# Point Substitutions in a Nanobody Against Chorismate Mutase

The target is chorismate mutase from an Actinomycetota bacterium.

Target sequence: MRAIRGAITVTEDTPDEVVSATRLMLEDIIARNDLLPDDMVSLIFTATGDVTSQFPAVAAREMGLLGVPLLCATEIPVPGSLPMCVRVMLHAYMPVDAEVSHSYLREAVRLRDDLVDGGDAGGSANL

Starting nanobody, the first reference: EVQLVESGGGLVQAGESLRLSCAASGSTLSNVNAGWYRQPPGKQREGVAAILATGLTVYAESVKGRFAISKANAKNTVYLQMNSLRPEDTAVYYCKVLVGFDNYWGQGTQVTVSS

Structure prediction before any mutation:
């Protein structure tokens, strides 16, 4: 079993934007990792405190992932952290030799340690 | 009651193509996940392809680039186009749909690929 990380920013706190952004992130994770729905074990979402209009998990329901257990939580409000951000931790069965491909979209690319250059938020321990 | 009927299986030579059909009744397929699974002789059933409610398609690595899943909502039918068939593709093929929280399975159709 492997864990896959995802993060995306929402452009505004509306139900439609929260759901559409979360769907983009989930579709990217599924496509990058060739995930069949029956191999998905759990989806754990977090949203920053400025995202209040809708549960990100609604996107998974609209994608038909009803058989996958879901949980939504509030992100720890660390000062200076990326605002308007939805994250997911996805657990799935994958081949032992498969490489996990994480999904960082829009402004959330700033959280991906292998894309950060120039020393502002470097290192794999950031998120 | 949701019912699924597979068809299109048979005996073919390696390198040939087949198209499987899964006709659904008792529910529409327009907003559900659907998929194809296969059980090779003496092995456990394995996932082959899925089409999500949004239209996103996903494939097992062993069939990627050779198989294509599609859905015709007007015919309430899911298809599996199988190209460049290999002897290891020999299996009973099942369609499955998830309606609400319940999985529904077809009876299966045999595909045999000879070398």
């Amino acid at each position: 079993m492997r864990a896959i990380r995802g993060a995306i920013t929402v452009t505004e706190d509306t139900p439609d934007e929260v759901v559409s952004a979360t769907r983009l992130m989930l579709e990217d994770i599924i496509a990058r990792n060739d995930l069949l729905p029956d191999d998905m074990v759990s989806l754990i979402f977090t949203a920053t405190g400025d995202v209040t209009s809708q549960f990100p998990a609604v996107a998974a329901r609209e994608m038909g992932l009803l058989g996958v257990p879901l949980l939504c939580a509030t992100e720890i409000p660390v000062p200076g952290s990326l605002p308007m951000c939805v994250r997911v931790m996805l657990h799935a069965y994958m081949p032992v030799d498969a490489e996990v491909s994480h999904s960082y979209l829009r402004e959330a690319v700033r959280l991906r340690d292998d894309l950060v250059d120039g020393g502002d938020a470097g290192g794999s321990a950031n998120l | 009651e949701v019912q699924l009927v597979e068809s299109g299986g048979g005996l073919v030579q390696a390198g040939e193509s087949l198209r499987l059909s899964c006709a659904a009744s008792g529910s529409t397929l327009s907003n559900v996940n659907a998929g194809w699974y296969r059980q090779p002789p003496g092995k456990q059933r394995e996932g082959v392809a899925a089409i999500l409610a949004t239209g996103l398609t996903v494939y097992a690595e062993s069939v990627k680039g050779r198989f294509a899943i599609s859905k015709a909502n007007a015919k309430n039918t899911v298809y599996l186009q199988m190209n460049s068939l290999r002897p290891e593709d020999t299996a009973v093929y099942y369609c499955k749909v998830l309606v609400g929280f319940d999985n529904y399975w077809g009876q299966g159709t045999q595909v045999t690929v000879s070398s």

Every structure and every binding effect described here was computed from modelled complexes; none was measured.

## 1. Leu98Tyr

Counting sequentially along the nanobody chain, Leu98 sits in CDR3. In the reference it lies near Gly64, Leu66 and Gly67 of the target but makes little real contact with them. The substitution puts an aromatic ring with a hydroxyl group in its place.

In the Leu98Tyr variant, the predicted bond with the target is weaker than in the reference, which stays unchanged. The model does not settle on a position for Tyr98. The ring's extra bulk may be hard to accommodate here.

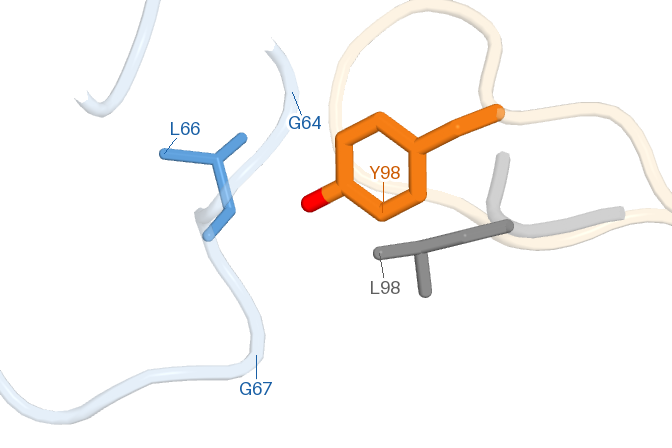
Leu98Tyr in close-up, with the old side chain in gray, the new one in orange and target residues Gly64, Leu66 and Gly67 in blue. Dashes in these pictures mark polar contacts in a single prediction; the discussion ignores those that don't recur across predictions.

## 2. Ala53Trp

Ala53 belongs to CDR2. Its small side chain sits close to the target's Glu62, Met63 and Gly64 without pressing firmly on any of them. Tryptophan is the largest replacement available.

Effect on predicted affinity, Ala53Trp: strongly detrimental. The reference is kept. Trp53 has no reliable modelled placement, and the likely reason is size: a space that suits a methyl group may not admit a double ring.

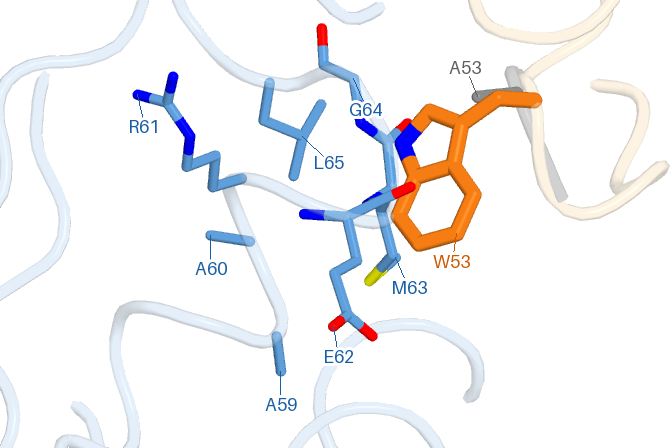
Ala53Trp laid onto the earlier design's pose, near target residues Glu62, Met63 and Gly64.

## 3. Leu98Ile

This mutant returns to Leu98, still only loosely placed beside the target's Gly64, Leu66 and Gly67. Isoleucine has the same number of atoms and is just as nonpolar; only the branching of the side chain differs.

Relative to the reference, Leu98Ile is predicted to disfavor complex formation with the target, and by a large margin. Leu98 therefore remains. Ile98 is not confidently positioned, and the contacts do not explain why so small a change costs so much. Neither overall size nor polarity can account for it.

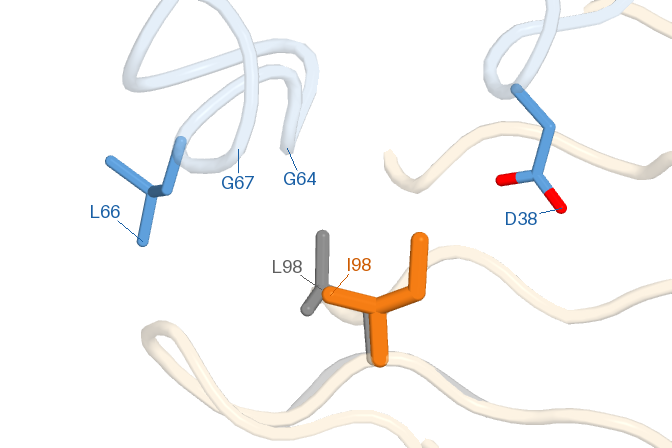
Leu98Ile in close-up, with target residues Asp38, Gly64, Leu66 and Gly67.

## 4. Phe101Asn

Phe101, also in CDR3, packs its aromatic ring against Leu66 of the target. Asparagine is smaller and polar.

In the Phe101Asn variant, the predicted bond with the target is weaker than in the reference, so Phe101 stays. The model gives no dependable position for Asn101. A polar amide is probably a poor substitute for a ring that covers a leucine.

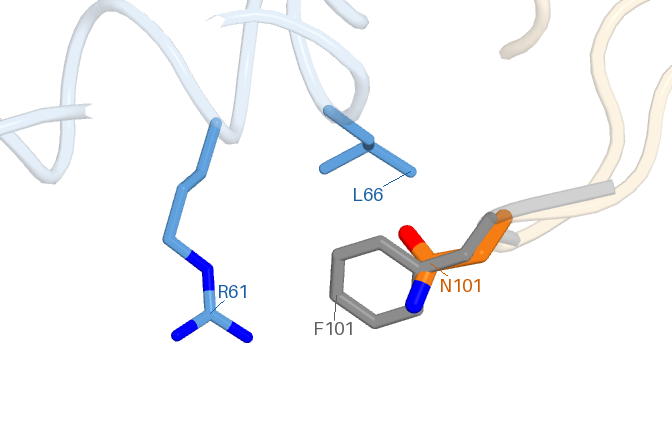
Phe101Asn in close-up, with target residues Arg61 and Leu66.

## 5. Leu52Tyr

Leu52 lies in CDR2 and packs on the target's Pro37. Tyrosine offers a broader, aromatic surface and adds a hydroxyl group.

Effect on predicted affinity, Leu52Tyr: beneficial. This mutant becomes the new reference. Tyr52 packs on target residues Ile30, Pro37, Met40 and Leu65, and its side chain hydrogen-bonds to the backbone of Leu35. Nearby, the binder's Asn33 now also packs on Pro37 and hydrogen-bonds to the backbone of Met63, while Val58 reaches Ile30. Lys64 loses its packing against Asp34. The gain plausibly comes from a side chain that can cover nonpolar residues and still satisfy a polar group.

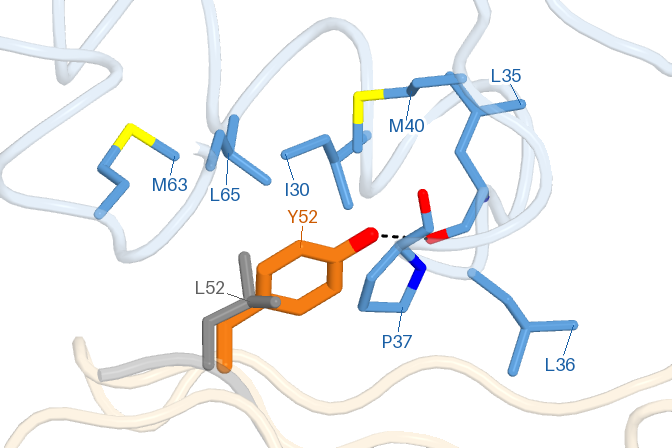
Leu52Tyr in close-up, with target residues including Ile30, Leu35, Pro37, Met40 and Leu65.

## 6. Val58Arg with Tyr59Asp

Two neighbors in CDR2 change together. Val58 packs on the target's Ile30, Asp34, Leu35 and Leu36; Tyr59 only skims Asp34. The substitutions make both positions charged, one positive and one negative.

Relative to the reference, Val58Arg with Tyr59Asp is predicted to disfavor complex formation with the target strongly. Neither substitution is carried forward, and neither new side chain is placed with confidence. Arg58 would bring charge to a mostly nonpolar patch, and Asp59 would bring negative charge near the target's own Asp34. Either could be at fault; the pair cannot separate them.

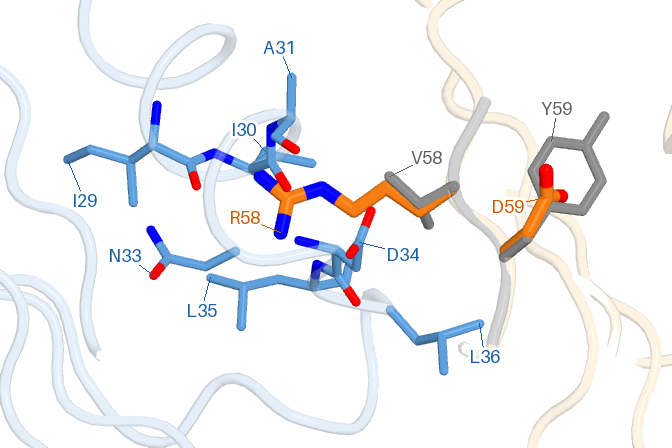
Val58Arg and Tyr59Asp laid onto the earlier design's pose, near target residues Ile30, Asp34, Leu35 and Leu36.

## 7. Asn33Trp with Leu56Asn

Asn33, in CDR1, packs on the target's Pro37 and Gly64, and its side chain hydrogen-bonds to the backbones of Met63 and Gly64. Leu56, in CDR2, packs on Glu27 and Ile30. The first substitution adds great bulk; the second replaces a nonpolar side chain with a polar one.

In the Asn33Trp, Leu56Asn variant, the predicted bond with the target is much weaker than in the reference, which stands. Both new side chains lack a trustworthy position. Excess size at 33 and lost nonpolar character at 56 are both plausible causes, but their shares are unknown.

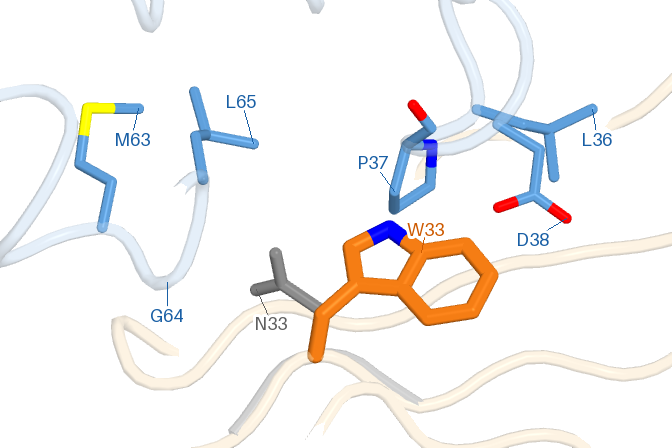
Asn33Trp laid onto the earlier design's pose, near target residues Pro37, Met63 and Gly64.

## 8. Tyr59Met

Tyr59 is now changed alone. It lies at the edge of the interface, close to the target's Asp34 but hardly engaging it. Methionine is flexible and has no hydroxyl group.

Effect on predicted affinity, Tyr59Met: none expected. The reference keeps Tyr59. Met59 is just as loosely placed near Asp34, although the binder's Ala53 now packs on Met63. The side chain at 59 probably contributes little in either form.

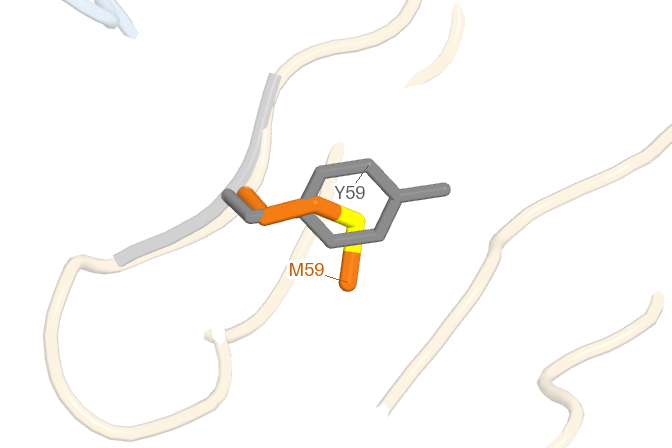
Tyr59Met in close-up, with no target residue near enough to be drawn.

## 9. Asn33Arg

Asn33 still packs on the target's Pro37 and Gly64 and hydrogen-bonds to the backbones of Met63 and Gly64. Arginine is longer and positively charged.

Relative to the reference, Asn33Arg is predicted to disfavor complex formation with the target, again by a large margin. Asn33 is retained. The model cannot fix Arg33 in place. A long, charged side chain probably sits badly against a proline and a glycine.

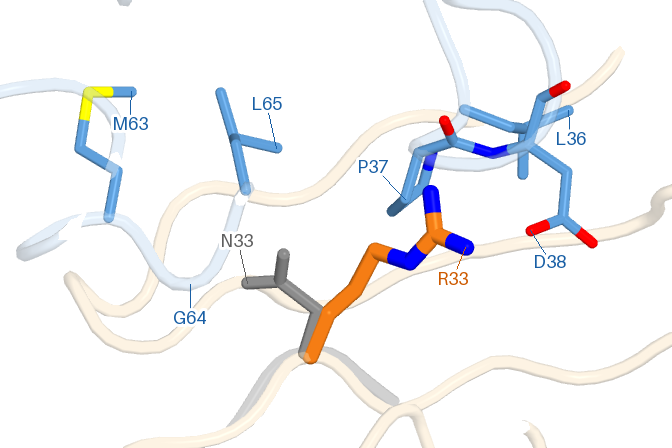
Asn33Arg laid onto the earlier design's pose, near target residues Pro37, Asp38, Met63 and Gly64.

## 10. Asn33Trp with Val58His

Tryptophan appears at 33 again, this time with histidine at 58. Asn33 has the contacts just described, and Val58 packs on the target's Ile30, Asp34, Leu35 and Leu36.

In the Asn33Trp, Val58His variant, the predicted bond with the target is much weaker than in the reference, so both original residues remain. Neither replacement finds a settled position. Bulk at 33 and a larger, more polar ring at 58 may each contribute, but this pair does not isolate either effect.

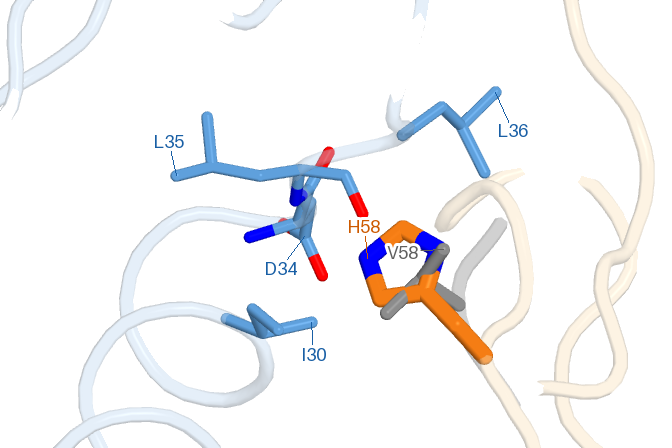
Val58His in close-up, with target residues Ile30, Asp34, Leu35 and Leu36.

## 11. Gly100Trp

Gly100 is in CDR3, near the target's Leu66 and Gly67 but with scant contact. Tryptophan gives this position a large aromatic side chain where there was none.

Effect on predicted affinity, Gly100Trp: strongly detrimental. Gly100 is kept. Yet Trp100 does pack on Leu66, so the listed contacts do not explain the loss. The added bulk may disturb the loop by more than the new contact repays.

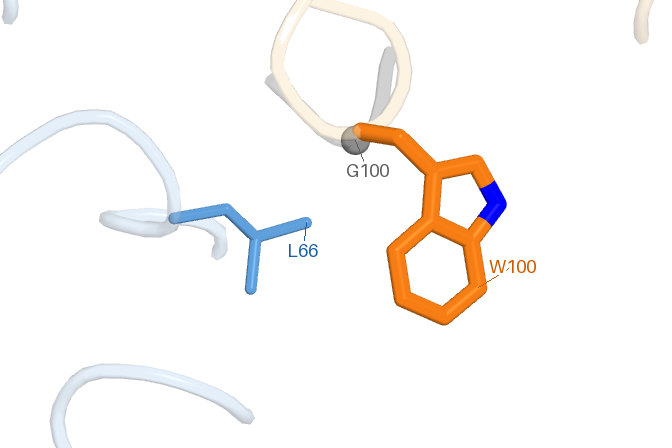
Gly100Trp in close-up, with target residue Leu66.

## 12. Asn33Leu

Leucine is close to asparagine in size but nonpolar. It replaces a residue that packs on the target's Pro37 and Gly64 and whose side chain hydrogen-bonds to the backbones of Met63 and Gly64.

Relative to the reference, Asn33Leu is predicted to favor complex formation with the target. It is carried forward. Leu33 keeps the packing on Pro37 and Gly64 but gives up the side-chain hydrogen bonds. Elsewhere, the binder's Ala53 packs on Met63 and forms a backbone-to-backbone hydrogen bond with it, and Leu98 now packs on Leu66. A nonpolar side chain of modest size seems to suit this spot.

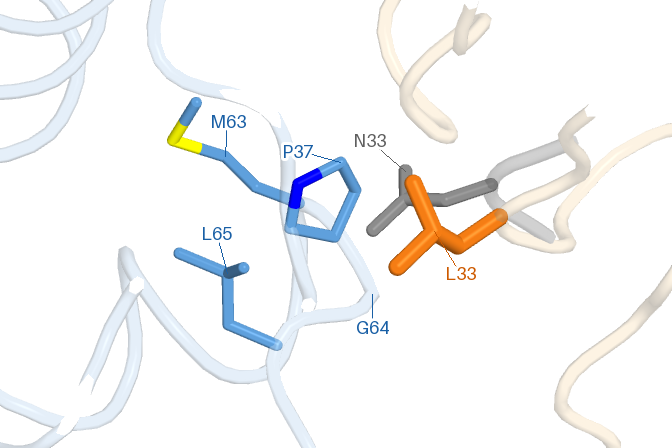
Asn33Leu in close-up, with target residues Pro37, Met63, Gly64 and Leu65.

## 13. Leu56Phe with Val58Ala

Both residues are in CDR2. Leu56 packs on the target's Glu27 and Ile30; Val58 packs on Ile30, Asp34, Leu35 and Leu36. One substitution enlarges a nonpolar side chain, and the other trims one.

In the Leu56Phe, Val58Ala variant, the predicted bond with the target is stronger than in the reference, and the pair enters the new reference. Phe56 keeps the contacts with Glu27 and Ile30, while Ala58 only grazes Ile30, Leu35 and Leu36. Tyr52 gains packing on Met63 but loses Met40 and its hydrogen bond to Leu35, and Thr54 loses its hydrogen bond to Glu27. These mixed changes do not clearly explain the gain, nor show which substitution supplies it.

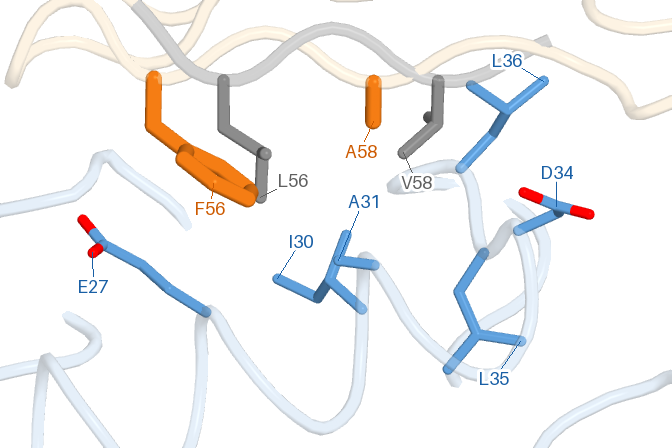
Leu56Phe and Val58Ala in close-up, with target residues including Glu27, Ile30, Leu35 and Leu36.

## 14. Tyr59Arg

Tyr59 remains peripheral, near the target's Asp34 and Leu36 with only faint contact. Arginine places a positive charge in the neighborhood of an aspartate.

Effect on predicted affinity, Tyr59Arg: none expected. Tyr59 stays in the reference. Arg59 is as lightly engaged as tyrosine was, with no salt bridge to Asp34 in the model. Opposite charge seems to bring little when firm contact is missing.

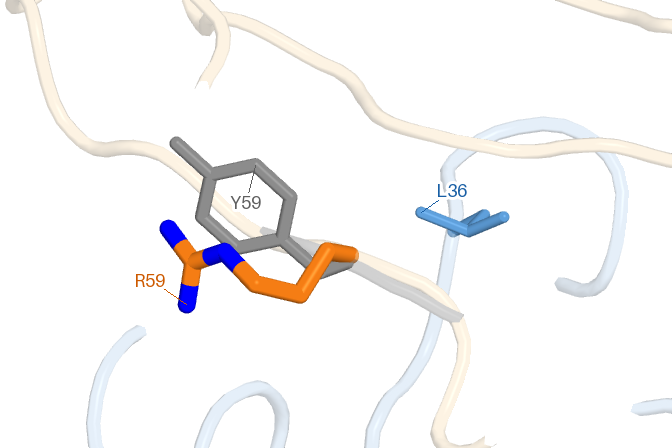
Tyr59Arg in close-up, with target residue Leu36.

## 15. Leu33Tyr with Tyr52Phe

Leu33 packs on the target's Pro37 and Gly64. Tyr52 packs on Ile30, Pro37, Met63 and Leu65. The substitutions add a ring and a hydroxyl group at 33 and remove a hydroxyl group at 52.

Relative to the reference, Leu33Tyr with Tyr52Phe is predicted to disfavor complex formation with the target strongly. Both earlier residues are retained. Phe52 preserves the packing of Tyr52, whereas Tyr33 keeps Pro37 but loses Gly64, and the binder's Leu98 loses Leu66. The larger, more polar side chain at 33 is a plausible cause, though a cost from Phe52 cannot be excluded.

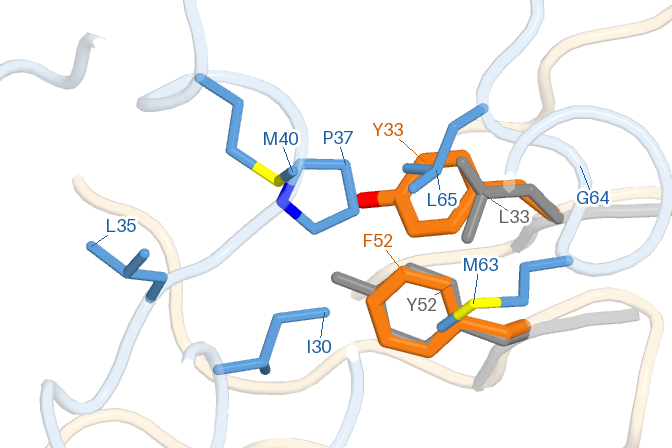
Leu33Tyr and Tyr52Phe in close-up, with target residues including Ile30, Pro37, Met63, Gly64 and Leu65.

## 16. Leu98Pro

Leu98 now packs on the target's Leu66. Proline is still nonpolar, but its ring restricts the backbone.

In the Leu98Pro variant, the predicted bond with the target is weaker than in the reference, so leucine stays. Pro98 holds no lasting contact with the target, and the binder's Phe101 also loses its packing on Leu66. The stiffer residue may alter how CDR3 meets this leucine.

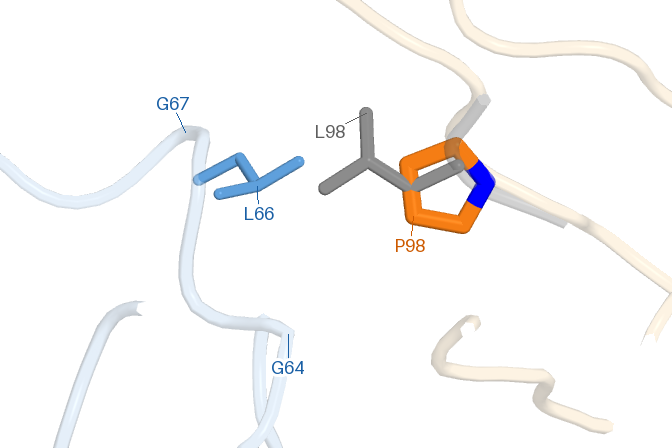
Leu98Pro in close-up, with target residues Gly64, Leu66 and Gly67.

## The final design

The best design is the reference left standing after the last mutant. It combines Leu52Tyr, Asn33Leu, Leu56Phe and Val58Ala, and its predicted binding is far stronger than that of the starting nanobody.

Final sequence: EVQLVESGGGLVQAGESLRLSCAASGSTLSNVLAGWYRQPPGKQREGVAAIYATGFTAYAESVKGRFAISKANAKNTVYLQMNSLRPEDTAVYYCKVLVGFDNYWGQGTQVTVSS

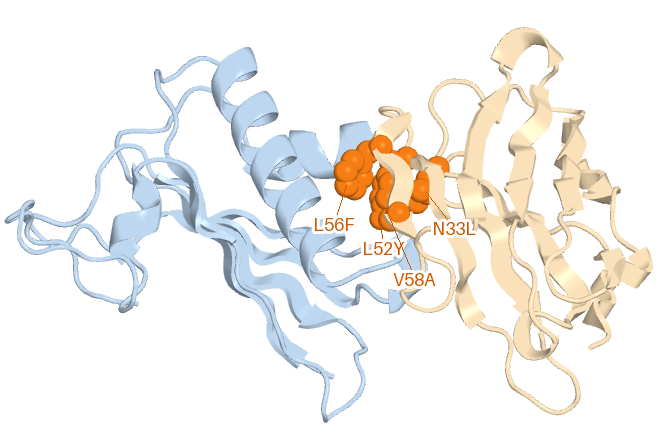
The whole final complex, with the target in pale blue, the nanobody in pale orange and the side chains that differ from the start as orange spheres.

## What this target wants from a binder

The predictions favor a mostly nonpolar surface from CDR1 and CDR2. Position 33 wants a modest nonpolar side chain against the target's Pro37 and Gly64: leucine does well, arginine does badly, and tryptophan and tyrosine appear only in losing pairs. Position 52 favors tyrosine over leucine, covering Ile30, Pro37 and Leu65. Phenylalanine at 56 with alanine at 58 works as a pair, but their separate merits are unresolved. Position 53 should stay small beside Met63.

In CDR3, keep Leu98 and Phe101, which pack on the target's Leu66. Tyrosine, isoleucine and proline all lose at 98, asparagine loses at 101, and tryptophan loses at 100 despite touching the same leucine.

Charge belongs where it has a partner. In the final model, the binder's Lys64 pairs with the target's Asp34 and Lys96 with Asp38, while Tyr37 hydrogen-bonds to Asp38. These residues were never varied, so keeping them is a sensible inference, not a tested lesson. Glu61 of the binder sits near Asp34 with like charge, another untested point. Position 59 tolerates methionine or arginine without predicted benefit; aspartate there was seen only in a losing pair. Above all, avoid oversized side chains in tight places and unpaired charge against the nonpolar patch.